The binder covered a surface of a pyridoxamine 5'-phosphate oxidase N-terminal domain-containing protein from Piscirickettsiaceae, where hydrophobic side chains from a helix, a strand and neighboring loops lay beside acidic residues. All structures and binding effects described here were predicted by computation, not measured.

Target sequence: MKPAVDQIADDFHTYIASFQSAILATVNQSATPDASYAPILQQNGHFYIFISELAQHTENLMTTPTASLLFIEPEEDAGNLFARKRATIQVVARPIARTDADWPGLLDAMQAQLGEMISILRNLADFHLFELTPIKANFVKGFAQAYELEGDRLTAVQHRQGAGHRRVEDD

Starting minibinder, 84 residues: SSSDEEIEEILAKLVDELMEALEELVERKYKNGEISKKKKKKVERVLREIQELLEEAVESNSENAITTLIGIVMVLIMLIQIIL

Predicted structure:
Amino acid sequence: MKPAVDQIADDFHTYIASFQSAILATVNQSATPDASYAPILQQNGHFYIFISELAQHTENLMTTPTASLLFIEPEEDAGNLFARKRATIQVVARPIARTDADWPGLLDAMQAQLGEMISILRNLADFHLFELTPIKANFVKGFAQAYELEGDRLTAVQHRQGAGHRRVEDD
Amino acid sequence: SSSDEEIEEILAKLVDELMEALEELVERKYKNGEISKKKKKKVERVLREIQELLEEAVESNSENAITTLIGIVMVLIMLIQIIL
């Protein structure tokens, strides 16, 4: 029996909540991709990163404020490398200025979750806070268990059936 | 105590050495064309900010001076990794 839609959404949110960092895919204005990593704060359905102006992903998000987040199980935990448990989330980035009323509380939350290094970094003007707002997500629990999530707080679930794979012998 | 003062002096010297290492790394990467002039200037700005934090930590004589110096060391190592 297929899992209920509500259970898939719960499984997805439980899965991404287990991470303190994400892999980032960002692009510059010439569509050159960059793969990187950042520690994250997850709060009220949004993601927050605090990243150095010296890093390429910061330059990318300042000019092209779209990204994909990847949450993926380690290779050593995978029973099947072709179907590793994972979630991808399309996001839109917005810089949060140090003068924004929410800035201090978000940095306090990041410090509590991610550690005391934040207390040093928050004093460096070259570190930037970004809010990452989810647009849609893909969730793979295992082989043939792929779902899309959309809508407010990513709660509208569809099973991804018929992924469009062509079998060599079927031609 | 005198042991705390010795630890602070050791950490402050390590900070200075890491700042010099970062400066040398950035200069080398710039001369090799691996980083832009704009990125080199951003590193120089960050180093000035770190120098200010170092001076505040040393001058304050606060109970947290050692913790702050350790944090600065960790930040400098992270910045070196970003540039590498």

Binder helix 2 (including positions 39 to 53) ran along target Glu53, Leu54 and Asn123 to Asp126. Helix 3 (including positions 67 to 83) covered target Met117, Ile120, Leu121 and Phe127 and reached Leu54. This sequence was the first working design.

## Design 1

K42V replaced a lysine salt-bridged to target Glu53, and L79F a leucine resting on target Phe127. The predicted effect on binding was an improvement, and both were carried forward. Val42 met target Glu53, Leu54 and Asp126, while Phe79 spanned target Leu54, Leu124, Asp126 and Phe127. Broader packing may have outweighed the lost salt bridge, although neither replacement was tested alone.

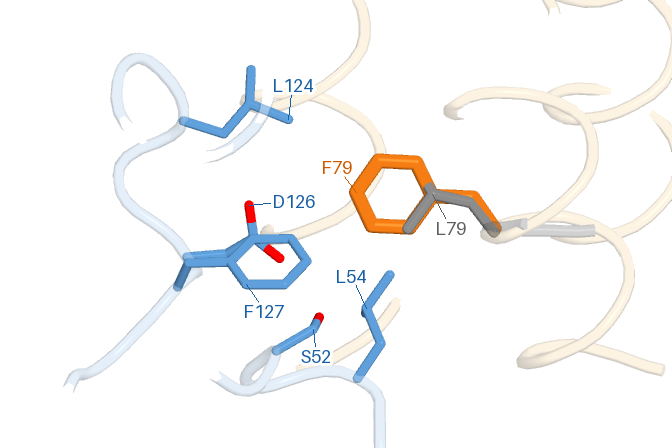
L79F is shown with target Leu54, Leu124, Asp126 and Phe127, the old side chain in gray, the new in orange and target residues in blue. These views use one predicted model apiece and draw its polar contacts as dashes; some don't hold up in repeat predictions, and the text doesn't count them.

## Design 2

E49Q altered a glutamate hydrogen-bonded to the target Ala125 backbone, T68V a threonine grazing target Ile120, and M78I a methionine against target Met117 and Phe127. Compared with the working design, they produced looser predicted binding. The backbone bond and the Phe127 contact both disappeared, and either loss could have been responsible.

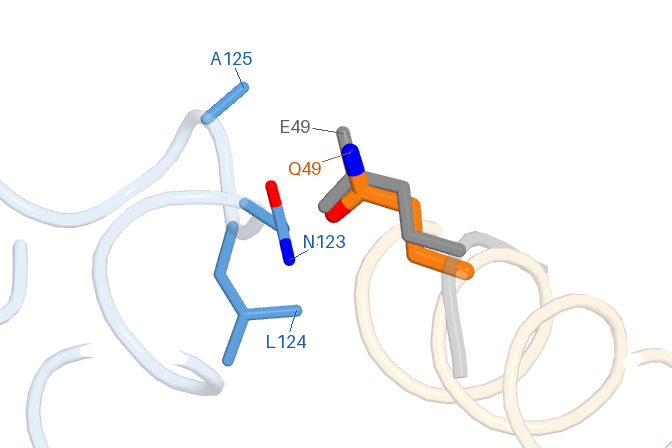
E49Q is shown with target Asn123, Leu124 and Ala125.

## Design 3

R45M, I50A and M74E replaced residues that respectively paired with target Glu53, brushed Leu124 and lay against Met117. The model suggested that they greatly loosened binding. No reliable complex emerged, perhaps because a salt bridge was removed while a charge was placed against a hydrophobic surface.

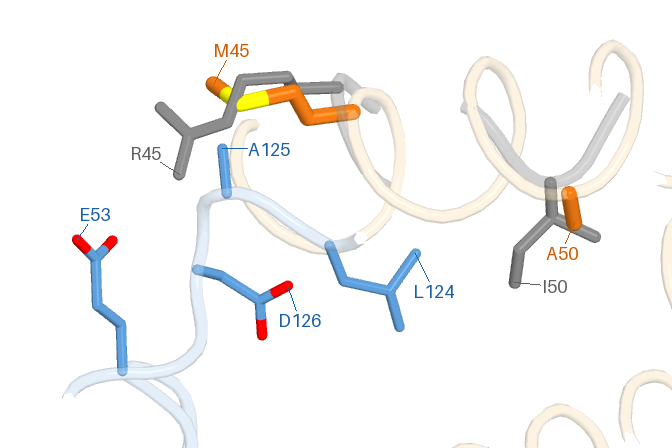
R45M and I50A are shown with target Glu53, Leu124 and Asp126.

## Design 4

K39E replaced a lysine hydrogen-bonded to the target Leu54 backbone, while I72Y and I82D replaced isoleucines on target Ile120 and Leu54. Relative to the working design, the predicted association weakened sharply. The binder's placement became uncertain; two added carboxylates near an acidic, partly hydrophobic surface were a plausible cause.

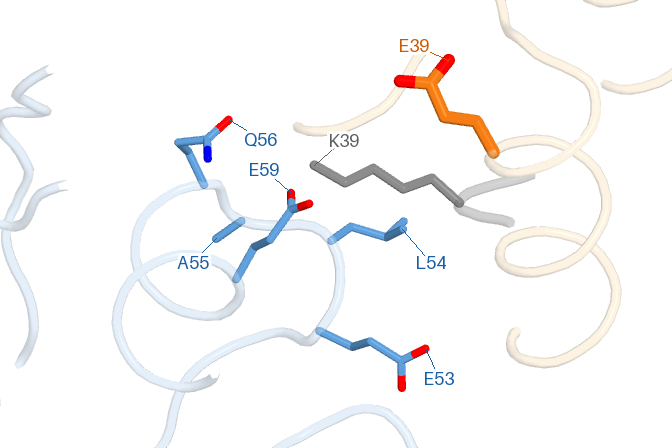
K39E is shown with target Glu53, Leu54 and Glu59.

## Design 5

G71Q enlarged a glycine that scarcely reached target Ile120, and I83G removed a side chain from against target Leu54. With both introduced, modeled binding was far looser, and no dependable arrangement was found. Glutamine may have crowded the target helix, or the new glycine may have cost packing and helical stability.

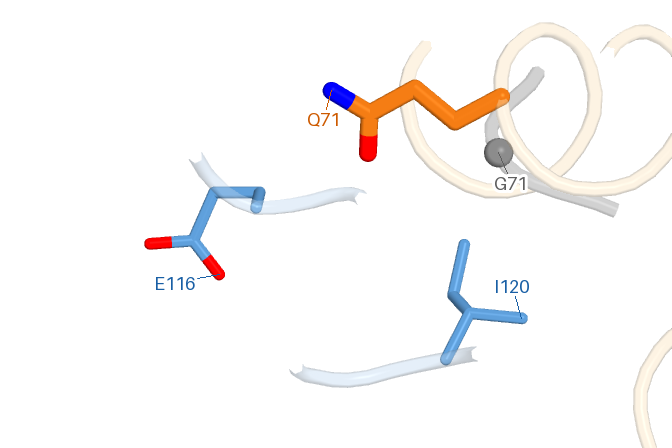
G71Q is shown with target Glu116 and Ile120.

## Design 6

V42H replaced the valine lying among target Glu53, Leu54 and Asp126. Modeling suggested that the binder lost affinity. His42 left Asp126 but hydrogen-bonded to Glu53, and binder Arg45 gained a salt bridge to Asp126, so the contacts did not readily explain the loss.

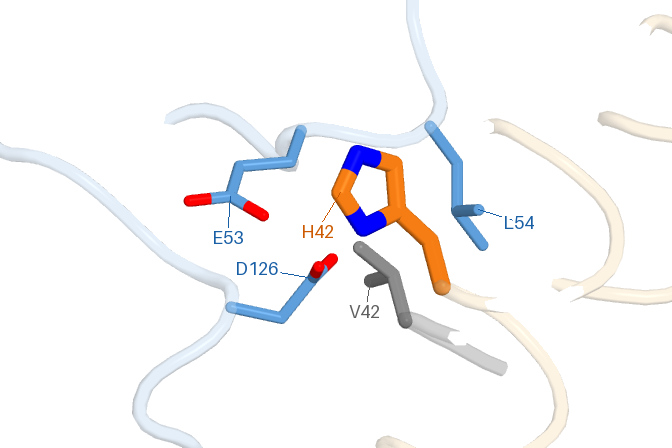
V42H is shown with target Glu53, Leu54 and Asp126.

## Design 7

L53N, M78F and F79N changed the leucine on target Asn123, the methionine on target Met117 and Phe127, and the ring between target Leu54 and Leu124. The prediction was a severe impairment of binding. New contacts could not be assigned, but exchanging a broad hydrophobic ring for a small amide may have contributed.

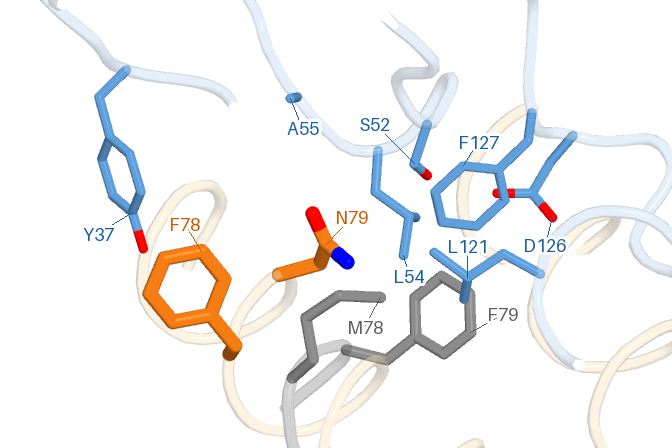
F79N and M78F are shown with target Leu54, Leu121, Asp126 and Phe127.

## Design 8

V42I, F79H and I82D replaced three residues surrounding target Leu54. Against the working design, they produced much looser computed binding. Ile42 and His79 stayed on Leu54, but His79 lost target Leu124 and Asp82 made no lasting contact. A hydrogen bond from His79 to target Asp126 and a salt bridge from binder Lys38 to target Glu59 apparently could not offset the reduced hydrophobic cover.

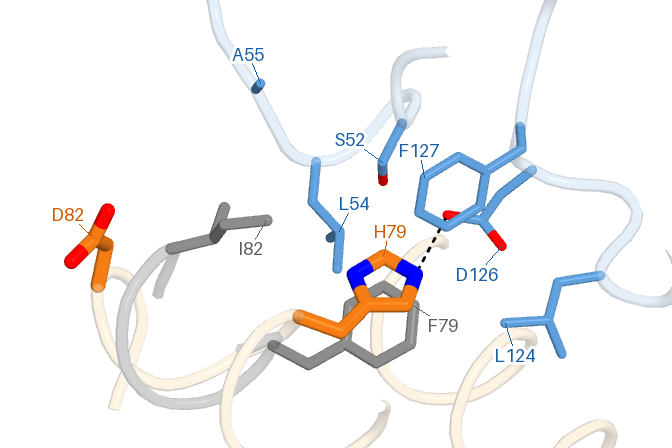
F79H and I82D are shown with target Leu54, Leu124, Asp126 and Phe127.

## Design 9

L53H replaced the binder leucine resting on target Asn123. The modeled complex suggested that this loosened binding. His53 still lay against Asn123, so the contacts offered no clear explanation.

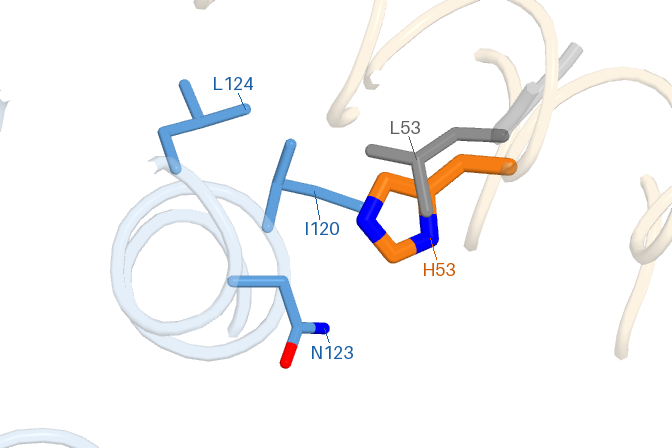
L53H is shown with target Ile120, Asn123 and Leu124.

## Design 10

L53Q changed the same leucine, T68L the threonine near target Ile120, and F79L the ring reaching target Leu54, Leu124, Asp126 and Phe127. The predicted association was weaker than in the working design. Leu68 settled onto Ile120, but Gln53 and Leu79 made only glancing contacts. Loss of the ring's packing was a plausible cause.

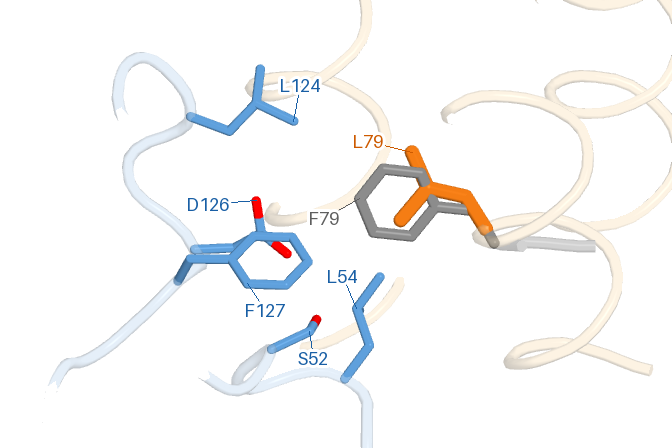
F79L is shown with target Leu54, Leu124, Asp126 and Phe127.

## Design 11

K39W, I72W and V75L enlarged residues that contacted, respectively, target Leu54, Ile120, and the Met117, Ile120 and Leu121 cluster. Once they were introduced, predicted binding was far looser. The binder could not be positioned reliably, possibly because the added bulk kept its helices from seating.

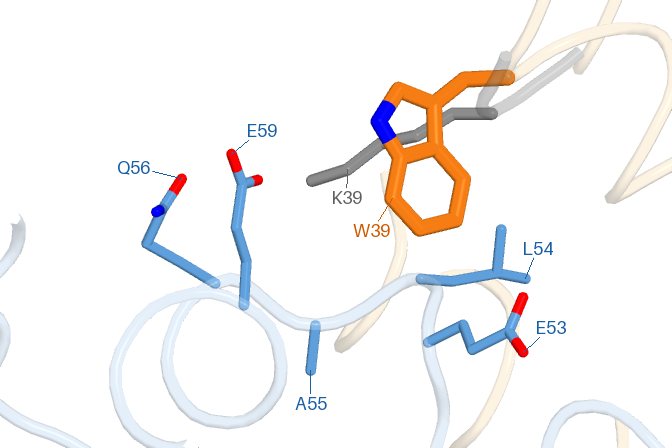
K39W, laid onto the earlier design's pose, is shown with target Glu53, Leu54 and Glu59.

## Design 12

L53Q alone replaced the leucine on target Asn123. Modeling suggested that the binder gained affinity, and this became the working design. Gln53 lay against target Ile120 and hydrogen-bonded to its backbone, while binder Thr67 reached target Glu116. The amide probably satisfied an exposed carbonyl near the end of the target helix. By inference, the loss in design 10 involved its other replacements.

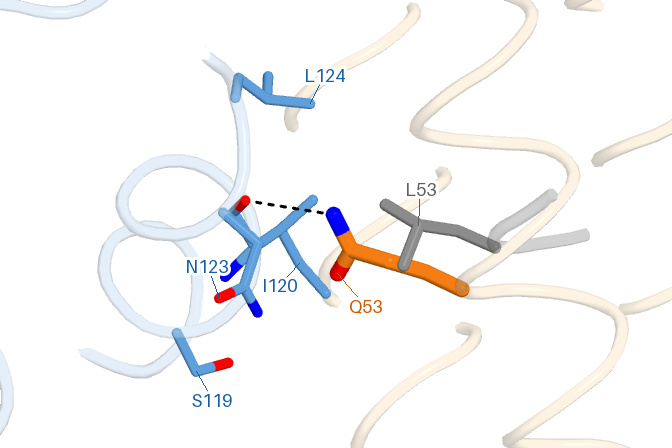
L53Q is shown with target Ser119, Ile120, Asn123 and Leu124.

## Design 13

V42F, Q53I and F79I replaced the valine on target Leu54 and Asp126, the glutamine bonded to target Ile120, and the ring on target Leu54, Leu124 and Phe127. The computed result was a large impairment of binding, without a trustworthy bound structure. Crowding, the missing amide and reduced packing could each have contributed.

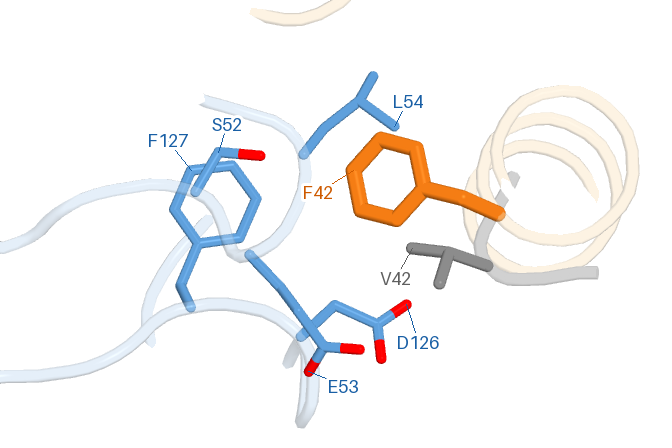
V42F is shown with target Glu53, Leu54 and Asp126.

## Design 14

E49R reversed the charge of a glutamate that bonded to the target Ala125 backbone but lay near the like-charged target Asp126. Compared with the working design, it produced much looser predicted binding. Arg49 bonded to the target Asn123 backbone instead, and binder Gln53 lost its hold on target Ile120. The original backbone bonds seemingly mattered more than relieved repulsion or the salt bridges gained elsewhere.

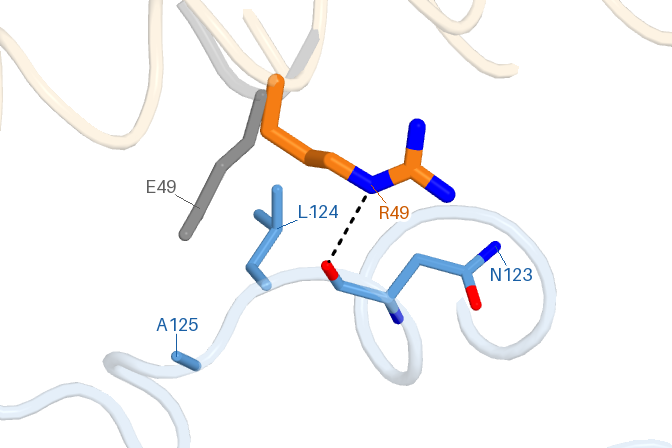
E49R is shown with target Asn123, Leu124 and Ala125.

## Design 15

V43F replaced a valine on target Leu54, and M78L the methionine on target Met117 and Phe127. The modeled complex suggested essentially unchanged binding, and the pair was not adopted. Phe43 kept Leu54, while Leu78 kept only Met117. Both hydrophobic replacements may have been tolerated, or their effects may have canceled.

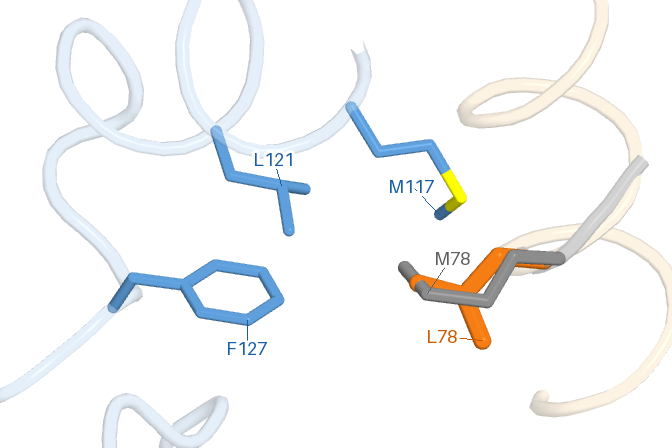
M78L is shown with target Met117, Leu121 and Phe127.

## Design 16

Q53N shortened the side chain bonded to the target Ile120 backbone. Relative to the working design, it greatly weakened the predicted association. Asn53 only skimmed target Asn123 and Leu124, its amide apparently one methylene short of the backbone partner.

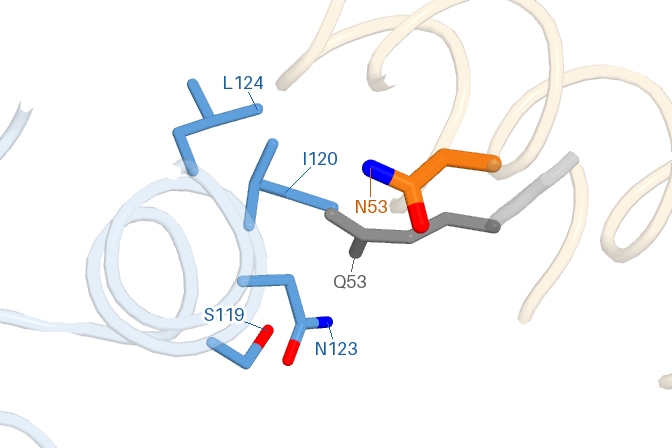
Q53N is shown with target Ile120, Asn123 and Leu124.

## Design 17

K39E and R45N replaced the lysine bonded to target Leu54 and the arginine paired with target Glu53. With both introduced, computed binding was much looser. Glu39 touched Leu54 without the hydrogen bond, Asn45 disengaged, and binder Glu49 lost its bond to target Ala125. A more negative helix 2 probably suited this acidic edge poorly.

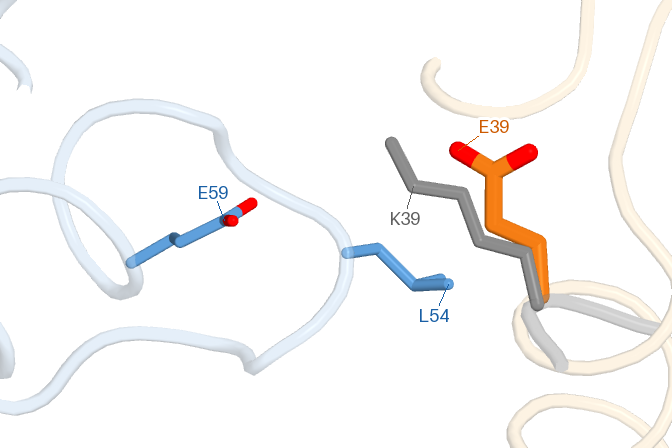
K39E is shown with target Leu54 and Glu59.

## Design 18

V46A trimmed a valine grazing target Leu124 and Asp126, G71A added a methyl group near target Ile120, and L84Q changed the terminal residue, which had no persistent target contact. Modeling suggested that the binder gained affinity, and all three were kept. Ala71 nestled against target Glu116 and Ile120, and binder Gln53 added a hydrogen bond to target Asn123, while Ala46 and Gln84 gained no contacts. The methyl may have filled a small gap, although its effect was not isolated.

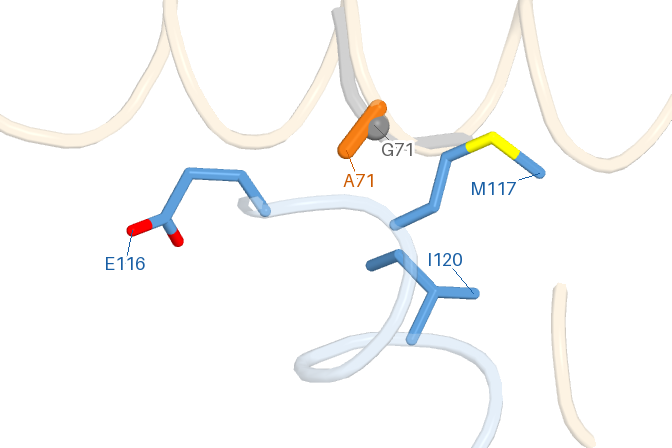
G71A is shown with target Glu116, Met117 and Ile120.

## Final design

Design 18 was the best overall, with far better predicted binding than the start and a confidently modeled interface. It carried K42V, V46A, L53Q, G71A, L79F and L84Q.

Final sequence: SSSDEEIEEILAKLVDELMEALEELVERKYKNGEISKKKKKVVERALREIQEQLEEAVESNSENAITTLIAIVMVLIMFIQIIQ

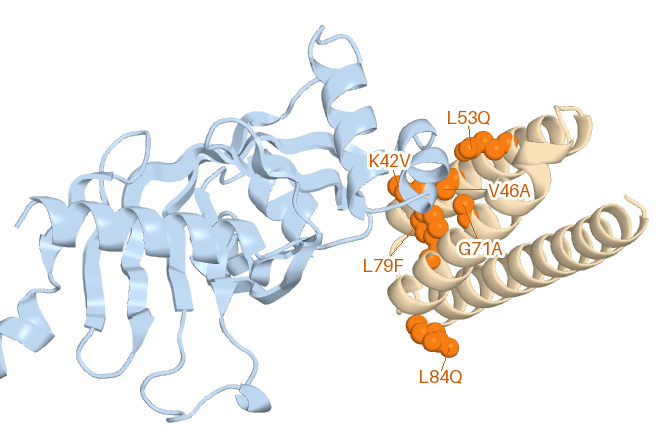
The final complex is shown with the target pale blue, the binder pale orange and side chains differing from the start as orange spheres.

The predictions favored a hydrophobic center. Binder Phe79 bridged target Leu54 and Leu124, supported around Leu54 by binder Val42, Val43 and Ile82, while binder Ala71, Ile72, Met74, Val75 and Met78 covered the target helix. At the rim, they favored side chains able to hydrogen-bond to the target backbone. Single replacements gave the clearest support to binder Gln53 and Glu49, which reached target Ile120 and Ala125; combined ones suggested keeping the basic Lys39 and Arg45 near the target's acidic edge.

The predictions disfavored histidine at binder position 42, arginine at 49, and histidine or asparagine at 53. Less certainly, because these changes came in groups, they disfavored acidic residues at 39, 74 or 82, smaller or polar residues at 79, and added bulk at 71 or 72. New salt bridges did not appear to compensate for lost packing or backbone hydrogen bonds.